Researcher: The target is the chromosomal replication initiator DnaA from Alphaproteobacteria.

Target sequence: MGEQLALGLPPREDYSAESFVDGEANASARWALAGWRAWPGRVLVLYGPPGTGKTHLTHMWARESGGLVLSGRDLANALEGLPDAKPVAIEDADRFADRAALFHLMNRAQRETIPALLLTAREAPARWQTDIPDLQSRLKAVSTAELQEPDDALLARLLKKLFKDRQSPLVEGLIDYLLPRMERSVEGARRLVDELDREALARRTTINRGVARRVLDEQGAVGED

Starting minibinder: MEEPELVKAAVKKKNGDYAYAIEVNNDGGIKFVALPADSVSEEEAEKLFEEALKKYREIMKKR

This is the structural model for those sequences.
Amino acid sequence: MGEQLALGLPPREDYSAESFVDGEANASARWALAGWRAWPGRVLVLYGPPGTGKTHLTHMWARESGGLVLSGRDLANALEGLPDAKPVAIEDADRFADRAALFHLMNRAQRETIPALLLTAREAPARWQTDIPDLQSRLKAVSTAELQEPDDALLARLLKKLFKDRQSPLVEGLIDYLLPRMERSVEGARRLVDELDREALARRTTINRGVARRVLDEQGAVGED
Amino acid sequence: MEEPELVKAAVKKKNGDYAYAIEVNNDGGIKFVALPADSVSEEEAEKLFEEALKKYREIMKKR
Repeated sequence: MGEQLALGLPPREDYSAESFVDGEANASARWALAGWRAWPGRVLVLYGPPGTGKTHLTHMWARESGGLVLSGRDLANALEGLPDAKPVAIEDADRFADRAALFHLMNRAQRETIPALLLTAREAPARWQTDIPDLQSRLKAVSTAELQEPDDALLARLLKKLFKDRQSPLVEGLIDYLLPRMERSVEGARRLVDELDREALARRTTINRGVARRVLDEQGAVGED
Repeated sequence: MEEPELVKAAVKKKNGDYAYAIEVNNDGGIKFVALPADSVSEEEAEKLFEEALKKYREIMKKR
């Protein structure tokens, strides 16, 4: 864990259920994903702003369901080779998925050729652009769940969990110092803790207020009002 | 088309800090919603859920 950060390697992605922090902002999504066997038309769109945990939840769902995860960018090339009988998740479907391929895949889910289709997006599906009228109609009627931006309580719990998972001591008052000065997203919190670990290791110290100040100054200290 | 099983389970199941409900749009799309348990009474949550199911059934009947 620390070796990866010390060598400047990108952090390993951890999409385990144990590393995910539950909160009000993700409660609707968690419920919708748990009930995937009963989605009307076998399709759910999970949408929300960047950094709200869409990718984490998507990989958790795929692991639990035995499904495949694809980027929307890859859908057109992968569509013909997708196996039947496996759930499928398409990430960033609103931004990148070929609309004809998306429509075909939604039809396969409706016909139960695949047991479930999860689509992630930044925007609600009624706002997605398409000139395929049947897809436009399908998107107005598709089931959805929304991820909200995290509140202070969720971010604090996430930070505490990230420090605990890295066996980094939590200095009194550090969370209260970080919260108003950090990027206010789940991914922002993960990046912040990664950078705090790297800076602390480079200085041969624990993560303290001095380390936090240096890291936040380098990021241009994004304050949350 | 049958009502989703998850919708029926949410009427009967209340977990921890959240009441579970659905919102139904005019095209029959279902949005899954978790409400903070302290923001709505159990009776209110059941009423909202029943109203949403009624709307869903009305839309699906027209199809």

Modeller: Every structure and outcome here is computed, and none rests on binding measurements.

Researcher: What does Y20F/F32I do? Both binder strand residues lie against target Trp31, and Phe32 also meets target Ala32 and Leu44 and pairs backbones with Thr144.

Modeller: Predicted binding is much weaker, with no reliable placement. Losing the hydroxyl or the aromatic ring may disturb the packing around Trp31.

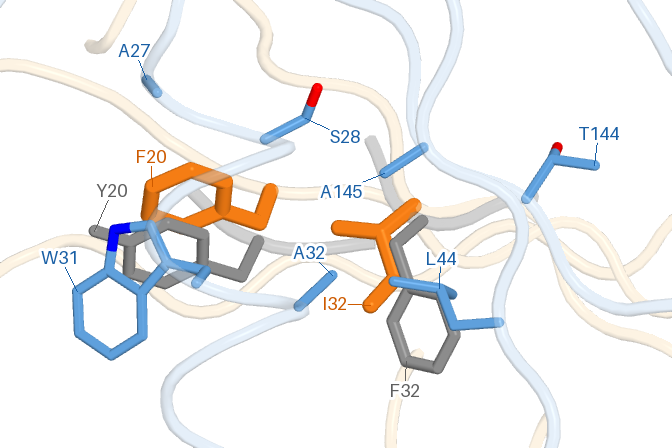
Y20F/F32I near target Trp31, Ala32 and Thr144, with old side chains gray, new ones orange and target residues blue. Here and below, any dashes link polar atoms that lie close in one sampled model; the description keeps to bonds found in a majority of the models.

Researcher: And A10N/Y20I/P36Q? Besides Tyr20's contact, the binder's strand residue Ala10 grazes target Trp31, and its loop residue Pro36 grazes target Glu24.

Modeller: The modelled interface deteriorates. Ile20 still meets Trp31, but Asn10 and Gln36 hold nothing steadily. The binder shifts, gaining target Ala38 and Pro40 while its Tyr18 leaves Glu24 and Ala27. No single cause stands out.

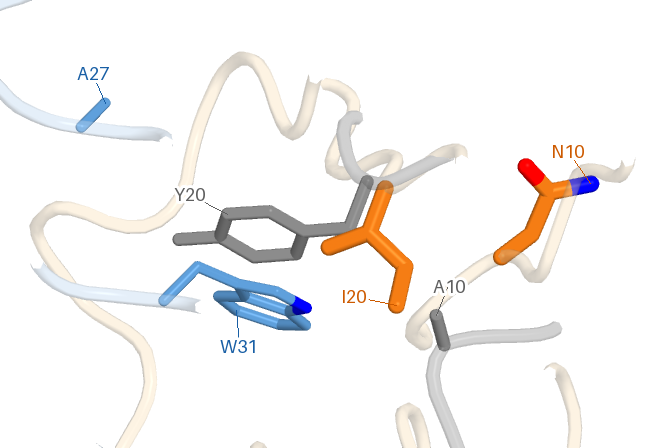
A10N and Y20I with target Ala27 and Trp31.

Researcher: What about E5R/D27S/V33L? In binder loops, Glu5 brushes target Ala38 and Asp27 rests against target Lys140 and Ala141. The binder's strand residue Val33 skims target Ser28 and Trp31.

Modeller: The predicted effect is strongly negative, leaving the docking uncertain. Removing a negative charge beside Lys140 may contribute.

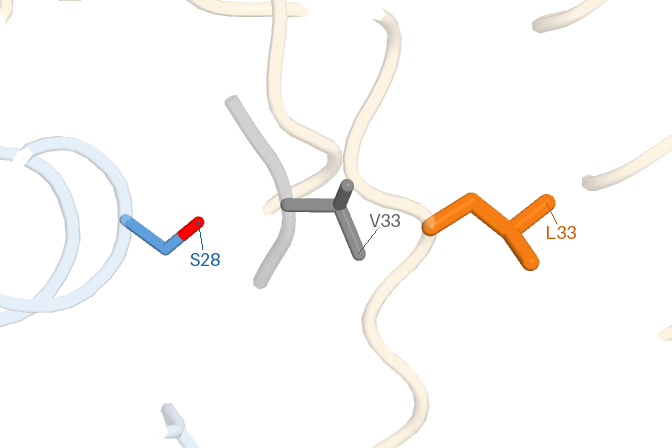
V33L overlaid on the template's pose, near target Ser28.

Researcher: Take L6I/A10L/K31R. Binder Leu6, in a loop, and Ala10 only brush the target. Binder Lys31, on a strand, hydrogen-bonds to target Tyr47 and salt-bridges to Glu146.

Modeller: This mutant is predicted to be harmful. Ile6 and Leu10 make no lasting contact. Arg31 keeps the salt bridge but loses Tyr47, so lysine's compact tip may fit better.

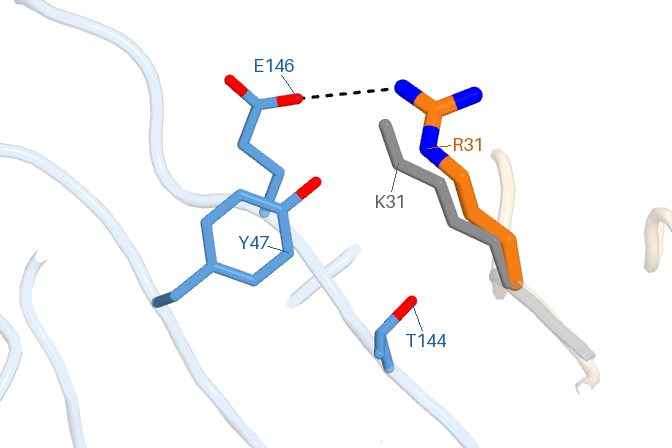
K31R with target Tyr47 and Glu146.

Researcher: How does I30L/F32E fare? Both binder residues pair backbones with target Thr144.

Modeller: Predicted binding is far weaker, and no dependable pose emerges. Burying a carboxylate in Phe32's hydrophobic site is probably costly.

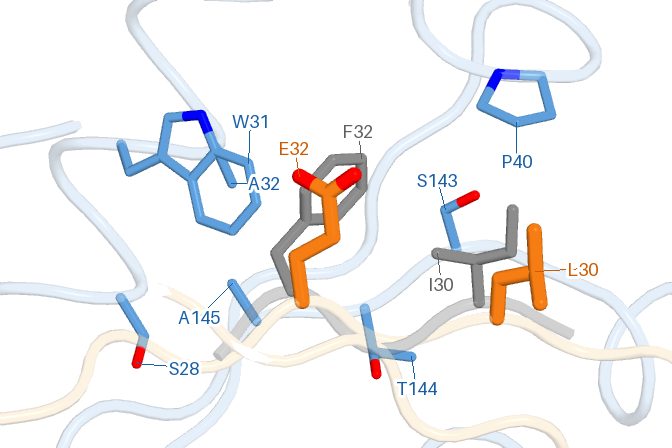
I30L/F32E overlaid on the template's pose, near target Trp31 and Thr144.

Researcher: And E5A/Y20W/G29W? Binder Glu5 and Tyr20 sit by target Ala38 and Trp31, while the binder's strand residue Gly29 skims target Lys140 through Val142.

Modeller: The modelled interface deteriorates sharply, with no settled arrangement. Tryptophan may be too bulky at either position, especially in place of glycine.

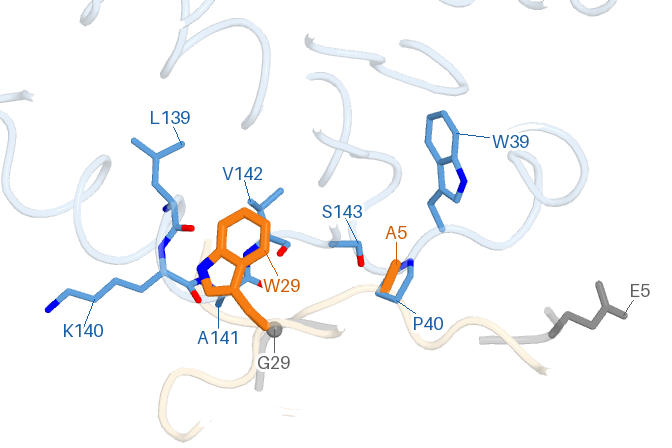
E5A and G29W overlaid on the template's pose, near target Lys140, Ala141 and Val142.

Researcher: What of L35R/P36H? Binder Leu35, on a strand, has no steady contact, and Pro36 just reaches target Glu24.

Modeller: Predicted binding is much stronger, and this becomes the template. His36 hydrogen-bonds to Glu24 through its backbone, and Arg35 lightly touches that residue. The binder shifts: its Tyr18 lets go, its Ile30 meets target Pro40, and its helix residues Ala45 and Phe49 engage target Trp31 and Gly35. Replacing proline frees a backbone NH, but Gln36 made no such bond, so histidine or the accompanying positive charge probably matters.

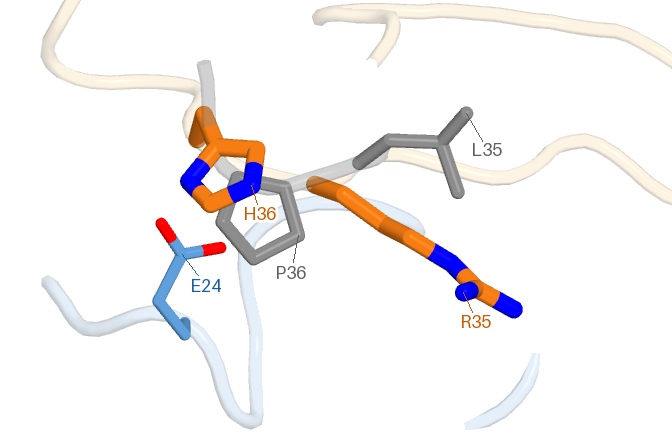
L35R/P36H beside target Glu24.

Researcher: What about A9I/I30R/K31M? On the binder's strands, Ala9 grazes target Trp31, Ile30 meets target Pro40 and Thr144, and Lys31 holds target Tyr47 and Glu146.

Modeller: These are predicted to be very harmful, with no credible docking. Methionine cannot replace lysine's salt bridge, and arginine may suit the Pro40 surface poorly.

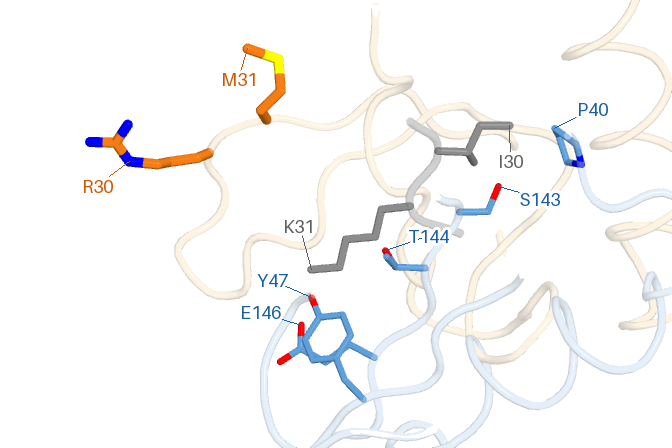
I30R/K31M overlaid on the template's pose, near target Pro40, Tyr47 and Glu146.

Researcher: And K13Q/I30L? Binder Lys13, on a strand, has no regular partner, while Ile30 has those same contacts.

Modeller: The predicted effect is heavily negative, and the placement is unreliable. Beta-branched isoleucine may support the strand pairing better than leucine, though Gln13 could contribute.

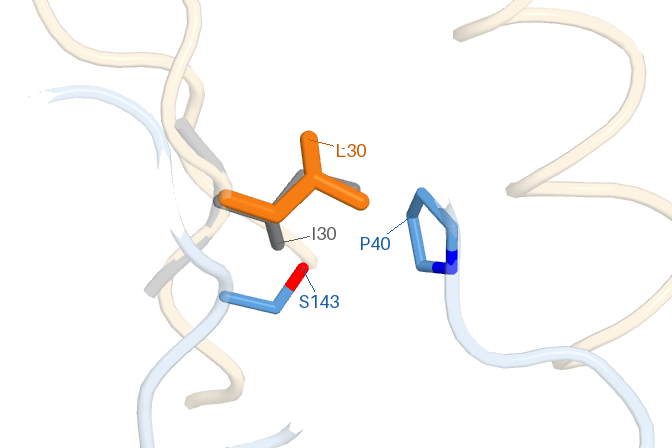
I30L near target Pro40 and Ser143.

Researcher: Consider I22T/G28P/H36R. The binder's strand residues Ile22 and Gly28 touch target Trp31 and, faintly, Ala141. Binder His36 bonds to target Glu24.

Modeller: Predicted binding is far weaker, without a trustworthy pose. Proline could distort the strand, and threonine offers Trp31 less hydrophobic surface.

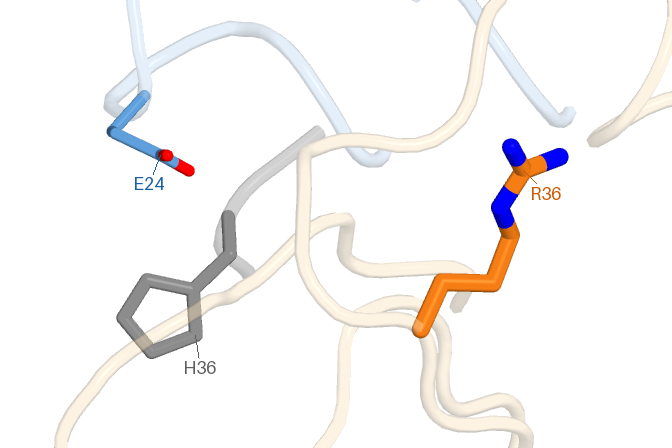
H36R overlaid on the template's pose, beside target Glu24.

Researcher: What happens with A37R/A45I/F49Y? The backbones of binder Ala37, in a loop, and Ala45 hydrogen-bond to target Glu24 and Trp31. Binder Phe49 covers target Trp31, Ala32 and Gly35.

Modeller: The modelled interface deteriorates greatly. Both hydrogen bonds vanish, and binder Ala34 leaves target Ser28. Tyr49 bonds to the backbone of target Gly35 and Trp39 but abandons Trp31 and Ala32. Larger side chains may prevent a close fit.

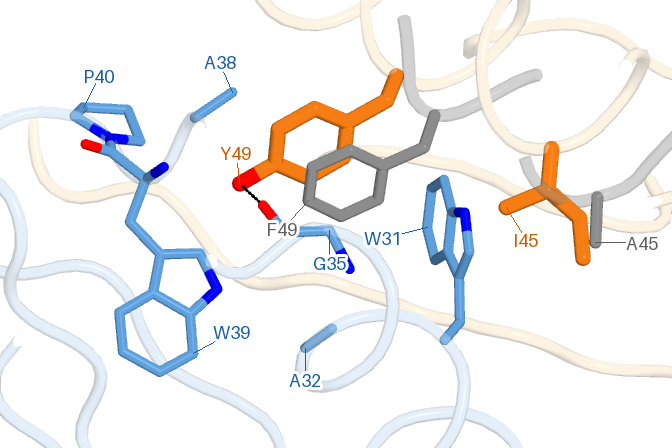
A45I and F49Y with target Trp31, Gly35 and Trp39.

Researcher: And F32Y/R35Y/D38V? Binder Phe32 occupies its hydrophobic site, while Arg35 and the loop residue Asp38 lie near target Glu24.

Modeller: The predicted effect is strongly negative, and the binder finds no clear position. Burying a hydroxyl or losing Arg35's charge may outweigh any relief of repulsion between Asp38 and Glu24.

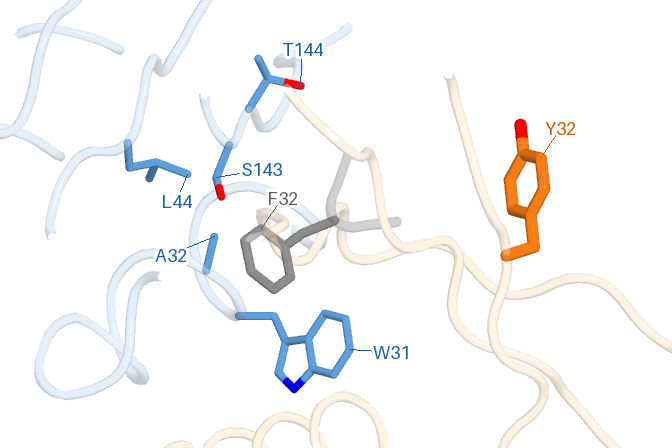
F32Y overlaid on the template's pose, near target Trp31, Ala32 and Leu44.

Researcher: What about L6I/N15E/A19E? Binder Leu6 and Asn15, in loops, and Ala19, on a strand, have no steady target contacts.

Modeller: Together they are predicted to be helpful, making this the new template. None gains a contact, so the cause is unclear. Binder Leu48 now meets target Trp31, and Phe49 reaches target Ala38 and Trp39. Meanwhile binder Ile22, Ile30 and Phe32 lose target Trp31, Pro40 and Leu44, respectively.

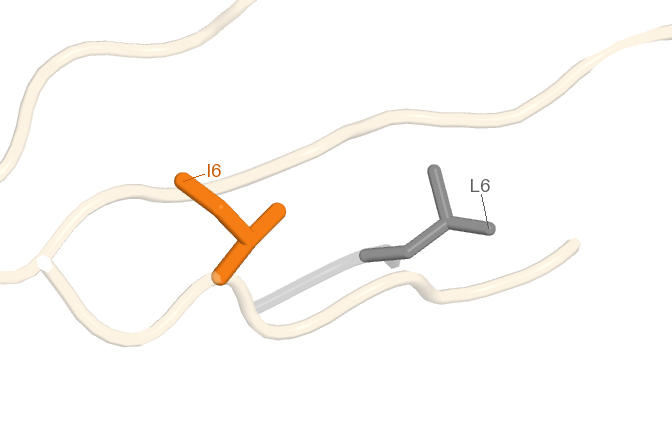
L6I with the old binder overlaid on the new pose, and no target residue close enough to draw.

Researcher: And K13Q/H36K/Y56R? Binder Lys13 and the helix residue Tyr56 lack steady partners, while His36 bonds to target Glu24.

Modeller: Predicted binding is much weaker. Lys36 touches Glu24 without the hydrogen bond, and Arg56 meets target Pro40. The binder shifts, restoring its Tyr18 contacts but pulling its Ala45 and Leu48 off target Trp31. Those losses probably outweigh the gains.

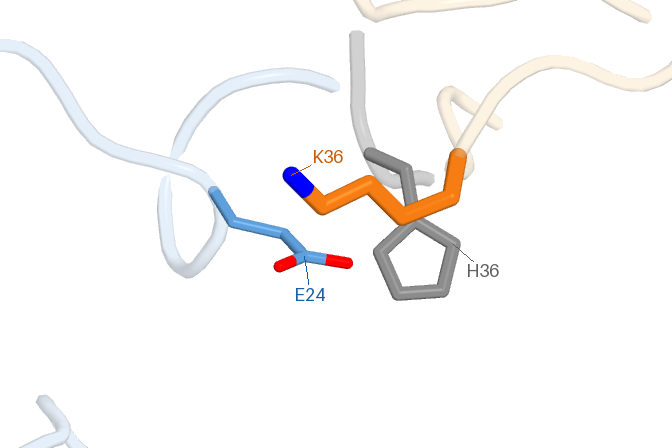
H36K beside target Glu24.

Researcher: How about A21M/E46I? The binder's strand residue Ala21 grazes target Trp31, and its helix residue Glu46 salt-bridges to target Arg37.

Modeller: This is predicted to be harmless, with essentially no change, so the template stays. Met21 still only grazes Trp31. Ile46 rests against target Ala34, perhaps offsetting the lost salt bridge.

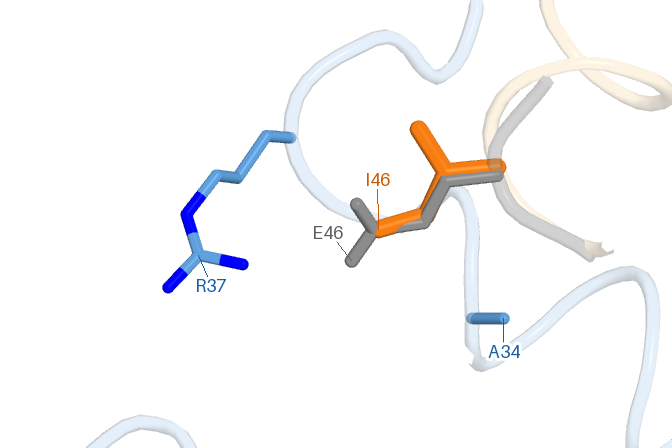
E46I with target Ala34 and Arg37.

Researcher: Which design is best overall, and what does this target want?

Modeller: The best carries L6I/N15E/A19E/L35R/P36H, and its predicted binding is far stronger than the starting design's: MEEPEIVKAAVKKKEGDYEYAIEVNNDGGIKFVARHADSVSEEEAEKLFEEALKKYREIMKKR

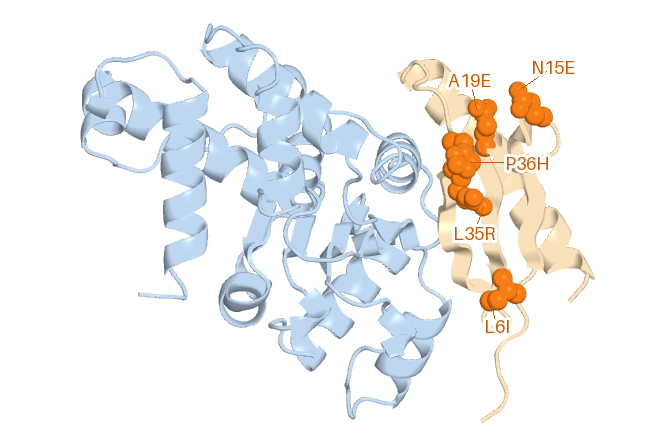
The final complex, target pale blue and binder pale orange, with substituted side chains as orange spheres.

Modeller: The predictions favor surrounding target Trp31 with binder Tyr20, Phe32, Leu48 and Phe49, with a small Ala45 close by. They favor backbone pairing from binder Ile30 and Phe32 to target Thr144, and binder Lys31 for target Tyr47 and Glu146. Binder Asp27 suits target Lys140, and Arg35 with His36 suits the Glu24 loop. Position 46 appears to accept either glutamate or isoleucine.

The predictions discourage polar groups at binder position 32, replacing Ile30 or Lys31, and bulk or proline at Gly28 and Gly29. Because every mutant combines substitutions, these individual preferences remain inferences.